# Fitting a minibinder to a MerR family regulator

A methionine on one of the target's helices sat amid a cluster of binder side chains, its flexible, oily arm surrounded by phenylalanine and leucine. The target was a MerR family DNA-binding transcriptional regulator from Aurantimonadaceae, and the binder was a 63-residue miniprotein. Every structure and outcome here was computed, and none was measured.

Target sequence: MPEQQTFSIKDLEKEFGLTPRTLRFYEERGLLHPDRRGPTRVYSVKDRERLKLITRFKSLGFPLVEVKQIVDLYEAPRDRRKNLRGLKTRLGEQREILLEQCRELEEMLRLMDETLAEVNGELQEVTGLGPSTDI

Starting binder: LREELERFFTLFIAFHDKNFERQHAGEGGDGDDGKAYYDEELEKHENLIRSIRSFKAEILSLV

The binder's first helix lay along the target helix bearing that methionine, Met108. Its central loop and second helix met a more charged patch, where the target's Arg21, Arg24, Glu28 and Arg29 surround Phe25. A script chose the substitutions, and each mutant was built from the running best and compared with it.

## 1. Q23L+Y37F

Q23L+Y37F ranked about level with the start, which remained the running best. In the first helix, Leu23 gave up Gln23's backbone hydrogen bond to the target's Lys58. In the second, Phe37 rested against the target's Thr22 and Phe25 just as tyrosine had, suggesting that the hydroxyl added little.

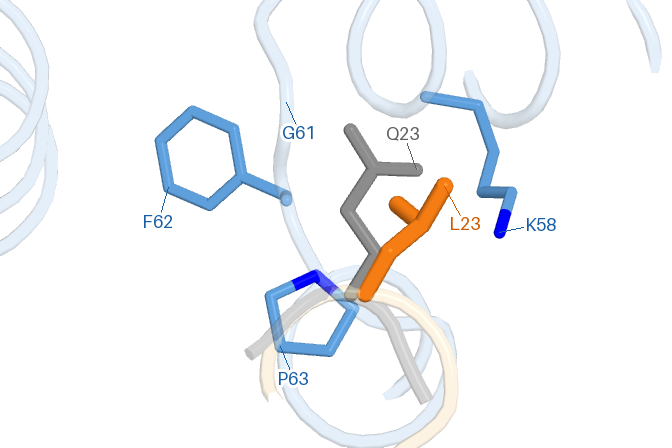
Q23L beside the target's Lys58, Gly61, Phe62 and Pro63, with the old side chain gray, the new one orange and target residues blue. Only one of the repeated predictions is pictured each time, with dashes for its possible hydrogen bonds; the text counts only contacts that most of the models share.

## 2. E27D+G29E

E27D+G29E was predicted to bind better and became the running best. The loop's Glu27 had reached the target's Lys58 and Leu64, whereas the shorter Asp27 lay against target Phe25 and made a backbone hydrogen bond with target Arg29. The binder's new Glu29 only grazed that arginine, but its neighbours Asp30 and Asp32 gained backbone bonds to the target's Arg29 and Glu28, respectively, while Gly31 lost its bond. The loop seems to have settled differently, through either substitution or both.

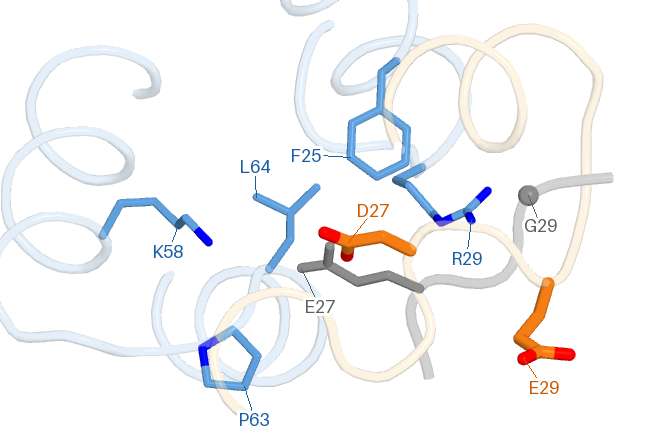
E27D+G29E with the target's Phe25, Arg29, Lys58 and Leu64.

## 3. R22V+D27Q

R22V+D27Q ranked far lower. The binder's Arg22 had leaned on target Ile97, and Asp27 had held the loop against target Phe25 and Arg29. The mutant could not be placed reliably on the target, so there were no new contacts to explain the drop.

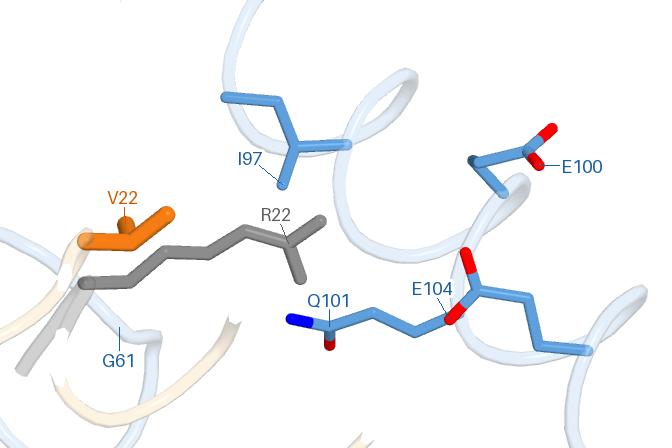
R22V near the target's Ile97, Glu100 and Gln101.

## 4. Q23L+D30G

Q23L+D30G left the ranking essentially unchanged and was not kept. This time Leu23 preserved the backbone bond to target Lys58. Gly30 lost Asp30's backbone bond to target Arg29, but the binder's Glu29 picked one up, and Gly31 replaced Asp32 as a partner for target Glu28. The loop apparently compensated.

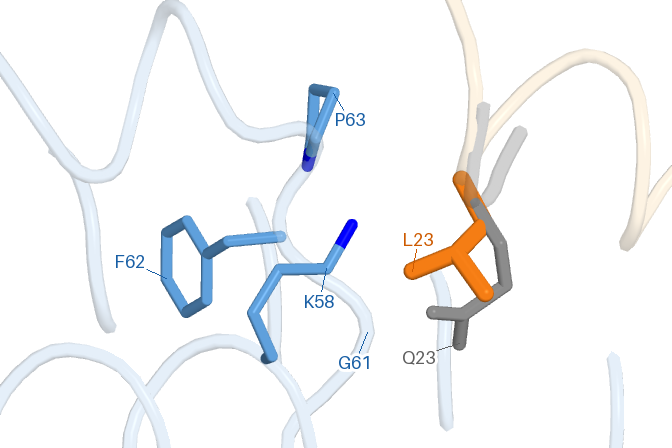
Q23L alongside the target's Lys58 and Gly61.

## 5. F8I+D27A

With F8I+D27A, predicted binding was far worse. In the first helix, Ile8 touched the target's Leu111 and Met112 but no longer reached Met108 as the phenyl ring had. Ala27 made no lasting contact, and binder residues 23, 26 and 30 lost backbone bonds to the target. Both patches suffered, so the blame cannot be assigned to either substitution alone.

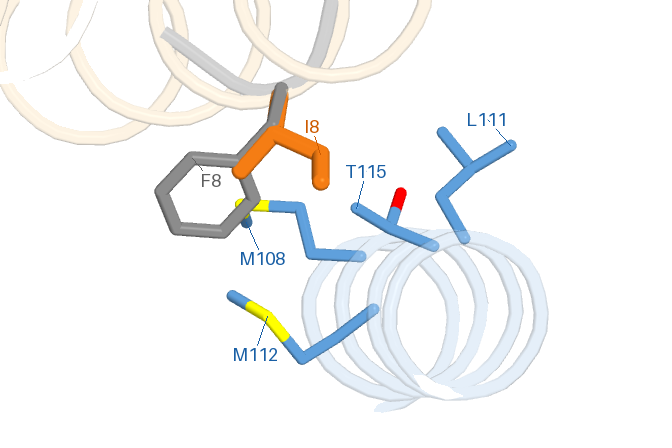
F8I among the target's Met108, Leu111 and Met112.

## 6. F8R+D33H

F8R+D33H ranked far worse, and no trustworthy model of the complex emerged. Arginine brought a charge to where Phe8 had met the target's Met108 and Met112, while histidine removed the second-helix carboxylate that had paired with target Arg24. Either mismatch could plausibly be costly.

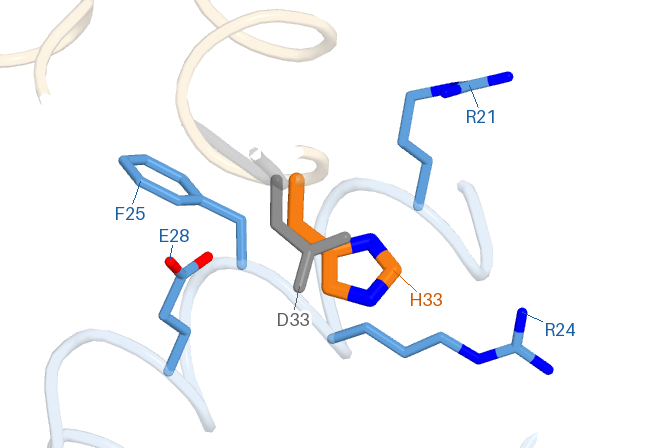
D33H facing the target's Arg21, Arg24, Phe25 and Glu28.

## 7. F12Q+F15V

F12Q+F15V was predicted to bind worse. From the middle of the first helix, Phe15 had spanned the target's Gln101, Glu104, Leu105 and Met108; the small valine reached only Glu104. Gln12 still touched Met108, but offered a polar amide in place of a ring. Thinner hydrophobic cover around the methionine is a likely explanation.

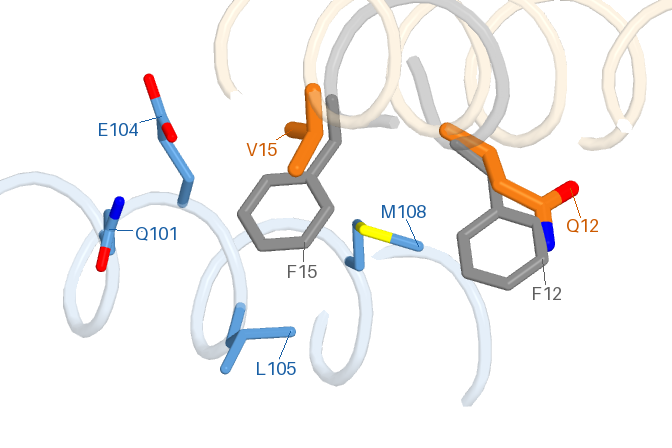
F12Q+F15V against the target's Gln101, Glu104, Leu105 and Met108.

## 8. L5Y+G31H

L5Y+G31H ranked lower, though contacts at the substituted positions hardly changed. Tyr5 sat on target Thr115 as leucine had, and His31, like glycine, merely brushed target Glu28. Nearby, however, the loop's Asp27 and Asp30 traded their backbone bonds to target Arg29 for salt bridges, and Asp27 left target Phe25. Glycine may have allowed a loop shape that histidine disfavors, although the bulkier Tyr5 could also have contributed.

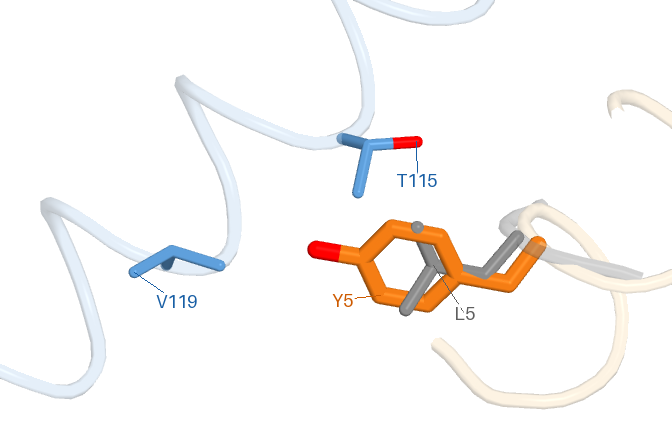
L5Y next to the target's Thr115 and Val119.

## 9. L11Q+R22G

L11Q+R22G ranked worse than the running best. Gln11 stayed on target Met108, though as a more polar partner than leucine. Gly22 lost arginine's contact with target Ile97, and the salt bridge from the binder's Arg7 to target Glu107 disappeared. Glycine may also have loosened the first helix.

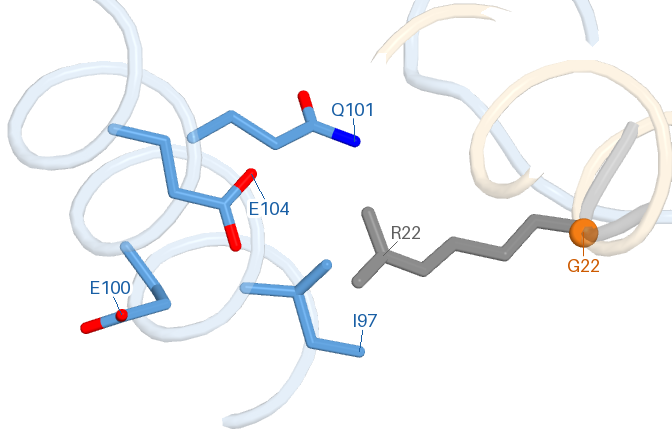
R22G with the target's Ile97, Glu100, Gln101 and Glu104.

## 10. L1R+R22T

For L1R+R22T, the prediction was far worse binding, with no dependable placement of the binder. The N-terminal Leu1 had covered the target's Thr115 and Val119, a surface probably less suited to a charged group. Threonine removed Arg22's long reach toward target Ile97 and is a poorer helix former, but these explanations remain guesses.

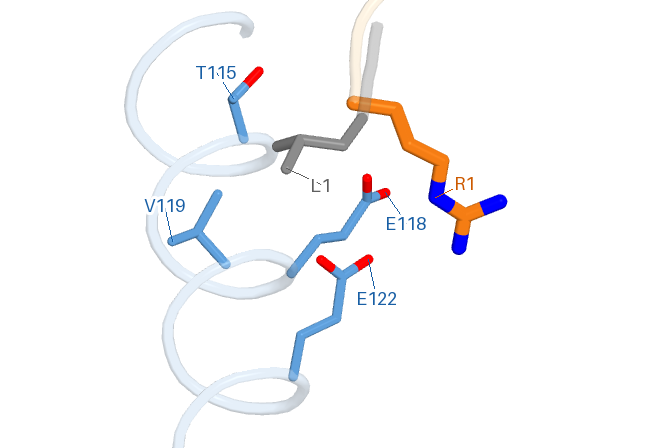
L1R near the target's Thr115, Glu118, Val119 and Glu122.

## 11. L1M+D33E

L1M+D33E ranked higher and took over as the running best. Glu33, one methylene longer than aspartate, kept the salt bridge to target Arg24 and added one to Arg21, and its charge no longer crowded target Glu28. Met1 retained leucine's contacts and also lay against target Glu118. Elsewhere, the binder's Glu4 and Glu40 gained packing against target Leu111 and Arg21, respectively. Better charge pairing is an appealing explanation, but neither substitution was tested alone.

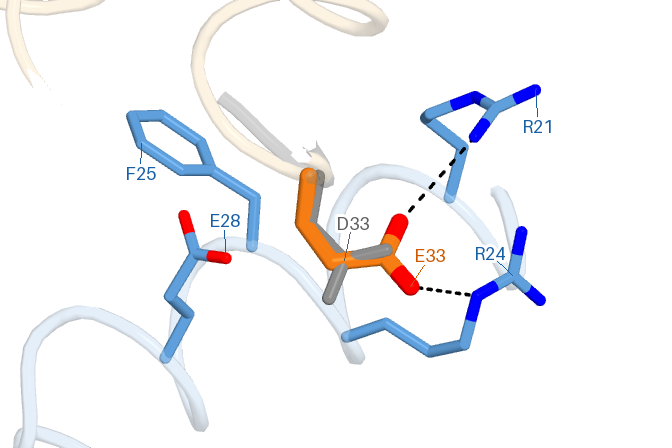
D33E among the target's Arg21, Arg24, Phe25 and Glu28.

## 12. Q23K+E33L

Q23K+E33L was predicted to bind far worse. Leu33 still touched the target's Arg24 and Glu28 but could form no salt bridges, and the binder's Asp30 and Asp32 lost their backbone bonds to the target. Lys23 kept its backbone bond to target Lys58 while pressing against that like-charged residue. Both substitutions probably worsened the electrostatic match.

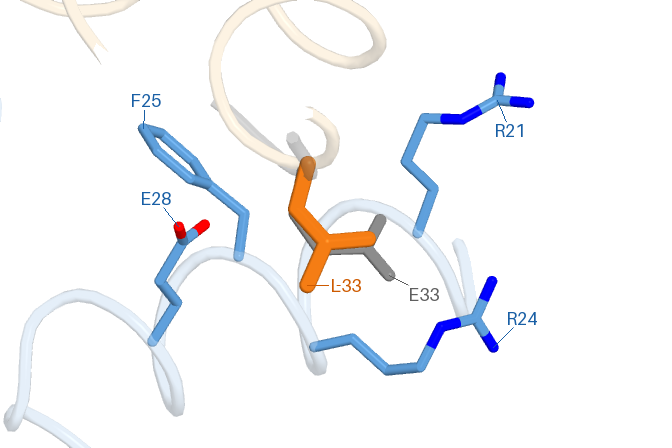
E33L opposite the target's Arg21, Arg24, Phe25 and Glu28.

## 13. F8W+G26P

F8W+G26P ranked lower. Trp8 retained phenylalanine's contacts and even added a hydrogen bond to the backbone of target Met108. In the loop, however, Pro26 lost glycine's backbone bond to target Arg29, and Asp27 slipped off target Phe25. Bonds to the target's Gln101 and Lys58 also vanished, while new ones formed to Gly61. The rigid proline looks the likelier cause, though tryptophan's bulk cannot be excluded.

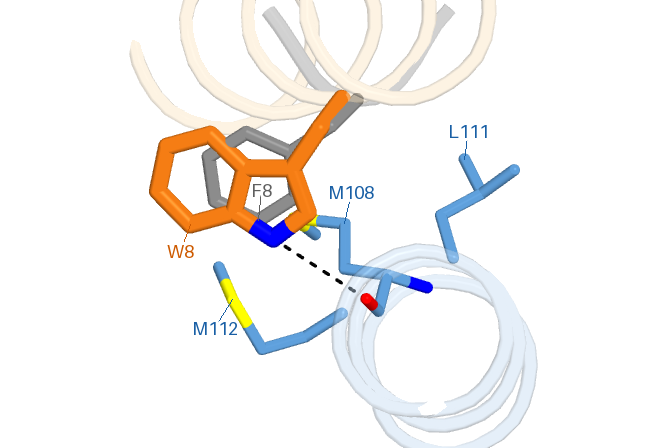
F8W beside the target's Met108, Leu111 and Met112.

## 14. L5F+D27Q

L5F+D27Q ranked far worse. Phe5 stayed on target Thr115, but the longer, neutral Gln27 only skimmed the target's Phe25 and Arg29, where aspartate had been seated. Binder residues 23 and 26 also lost backbone bonds to the target. Similar losses accompanied D27A, which suggests that Asp27 helps organize the loop.

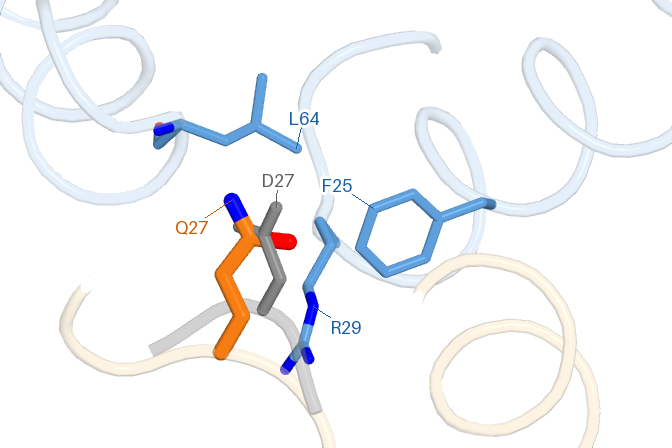
D27Q with the target's Phe25, Arg29 and Leu64.

## 15. R22H+E33I

R22H+E33I gave worse predicted binding. His22 left target Ile97 for Pro63 and formed hydrogen bonds to the target's Gln94 and the backbone of Gly61. Ile33 kept touching target Phe25 and Glu28 but forfeited the salt bridges to Arg21 and Arg24. As with E33L, losing the acid may have outweighed any new contacts.

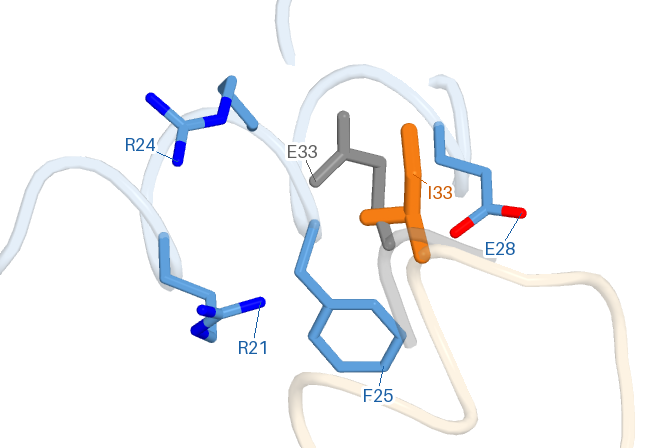
E33I near the target's Arg21, Arg24, Phe25 and Glu28.

## 16. F12L+F55S

F12L+F55S ranked better and was carried forward as the running best. Leu12 lay against target Met108 as phenylalanine had, so a ring appears unnecessary there. Position 55, in the binder's second helix, had no persistent target contact before or after. The contacts do not explain this gain.

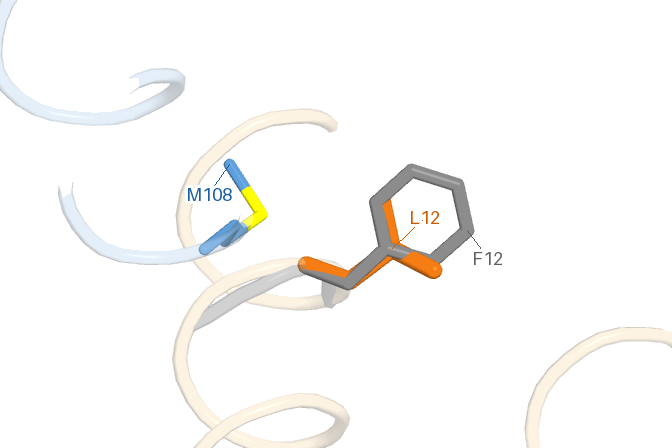
F12L against the target's Met108.

## 17. N19V+R22Y

N19V+R22Y was predicted to bind worse. Valine could not reproduce Asn19's hydrogen bond to target Gln101, and the binder's Glu4 lost touch with target Leu111. Tyr22 kept contact with target Ile97, reached Pro63 and formed a hydrogen bond to Gln94. Those additions may not have repaid the lost bond, or the removal of arginine's charge.

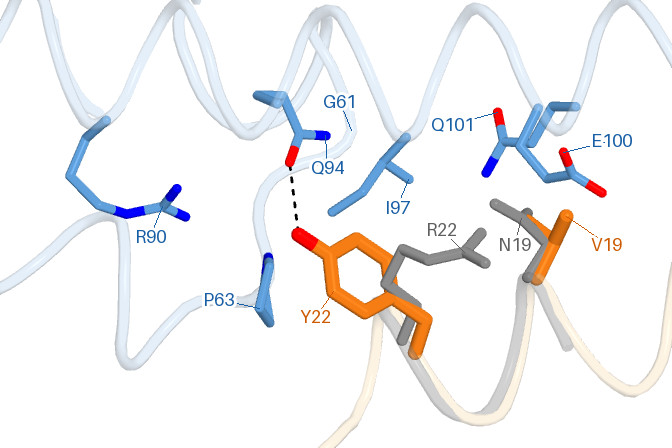
N19V+R22Y among the target's Pro63, Gln94, Ile97 and Gln101.

## 18. G34E+E40A

G34E+E40A ranked far lower. In the second helix, Glu34 kept glycine's backbone bond to target Glu28 and added contact with Phe25 and a salt bridge to Arg29. Yet the binder's Asp27 came off that phenylalanine and, despite forming its own salt bridge to Arg29, lost its backbone bond there, as did Asp30. Ala40 meanwhile gave up the salt bridge to target Arg21. The disturbed loop, the missing acid or both could account for the fall.

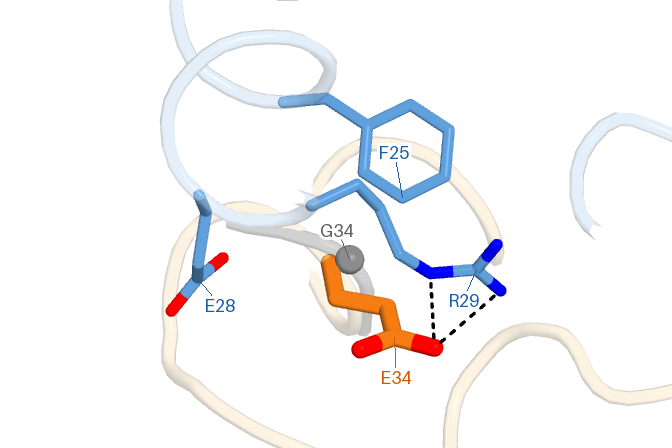
G34E beside the target's Phe25, Glu28 and Arg29.

## The final design

Mutant 16 was the best overall and ranked far higher than the start. It carried E27D+G29E, L1M+D33E and F12L+F55S, and its interface was predicted with confidence.

Final binder: MREELERFFTLLIAFHDKNFERQHAGDGEDGDEGKAYYDEELEKHENLIRSIRSSKAEILSLV

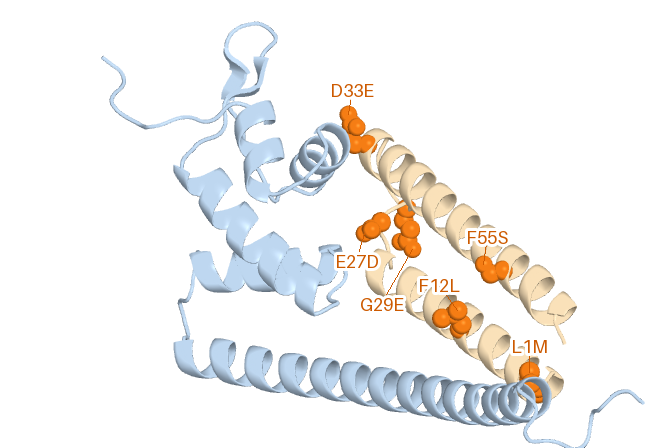
The whole final complex, with the target pale blue, the binder pale orange and side chains that differ from the start as orange spheres.

## What this target wants from a binder

Because substitutions came in pairs, preferences at single positions are inferences. Along the first helix, the predictions favor a hydrophobic face around the target's Met108: phenylalanine at binder positions 8 and 15, and leucine at 11 and 12. Met1 and Leu5 extend that face over target Thr115. At its other end, they favor keeping Asn19 bonded to target Gln101 and Arg22 against target Ile97; every mutant that replaced Arg22 ranked lower.

At the charged patch, the predictions favor glutamate at binder positions 33 and 40, both facing target Arg21 and the former also reaching Arg24, with an aromatic ring at 37 against target Phe25. They also favor Asp27 and glycines at 26, 31 and 34, which seem to let the binder's backbone bond to the target's Glu28 and Arg29.

They disfavor polar or undersized replacements on the hydrophobic face, aromatic rings at binder position 5, proline at 26 and loss of the acid at 27 or 33. Extra salt bridges also deserve caution: mutants that gained them to target Arg29 while giving up the loop's backbone bonds were predicted to bind worse.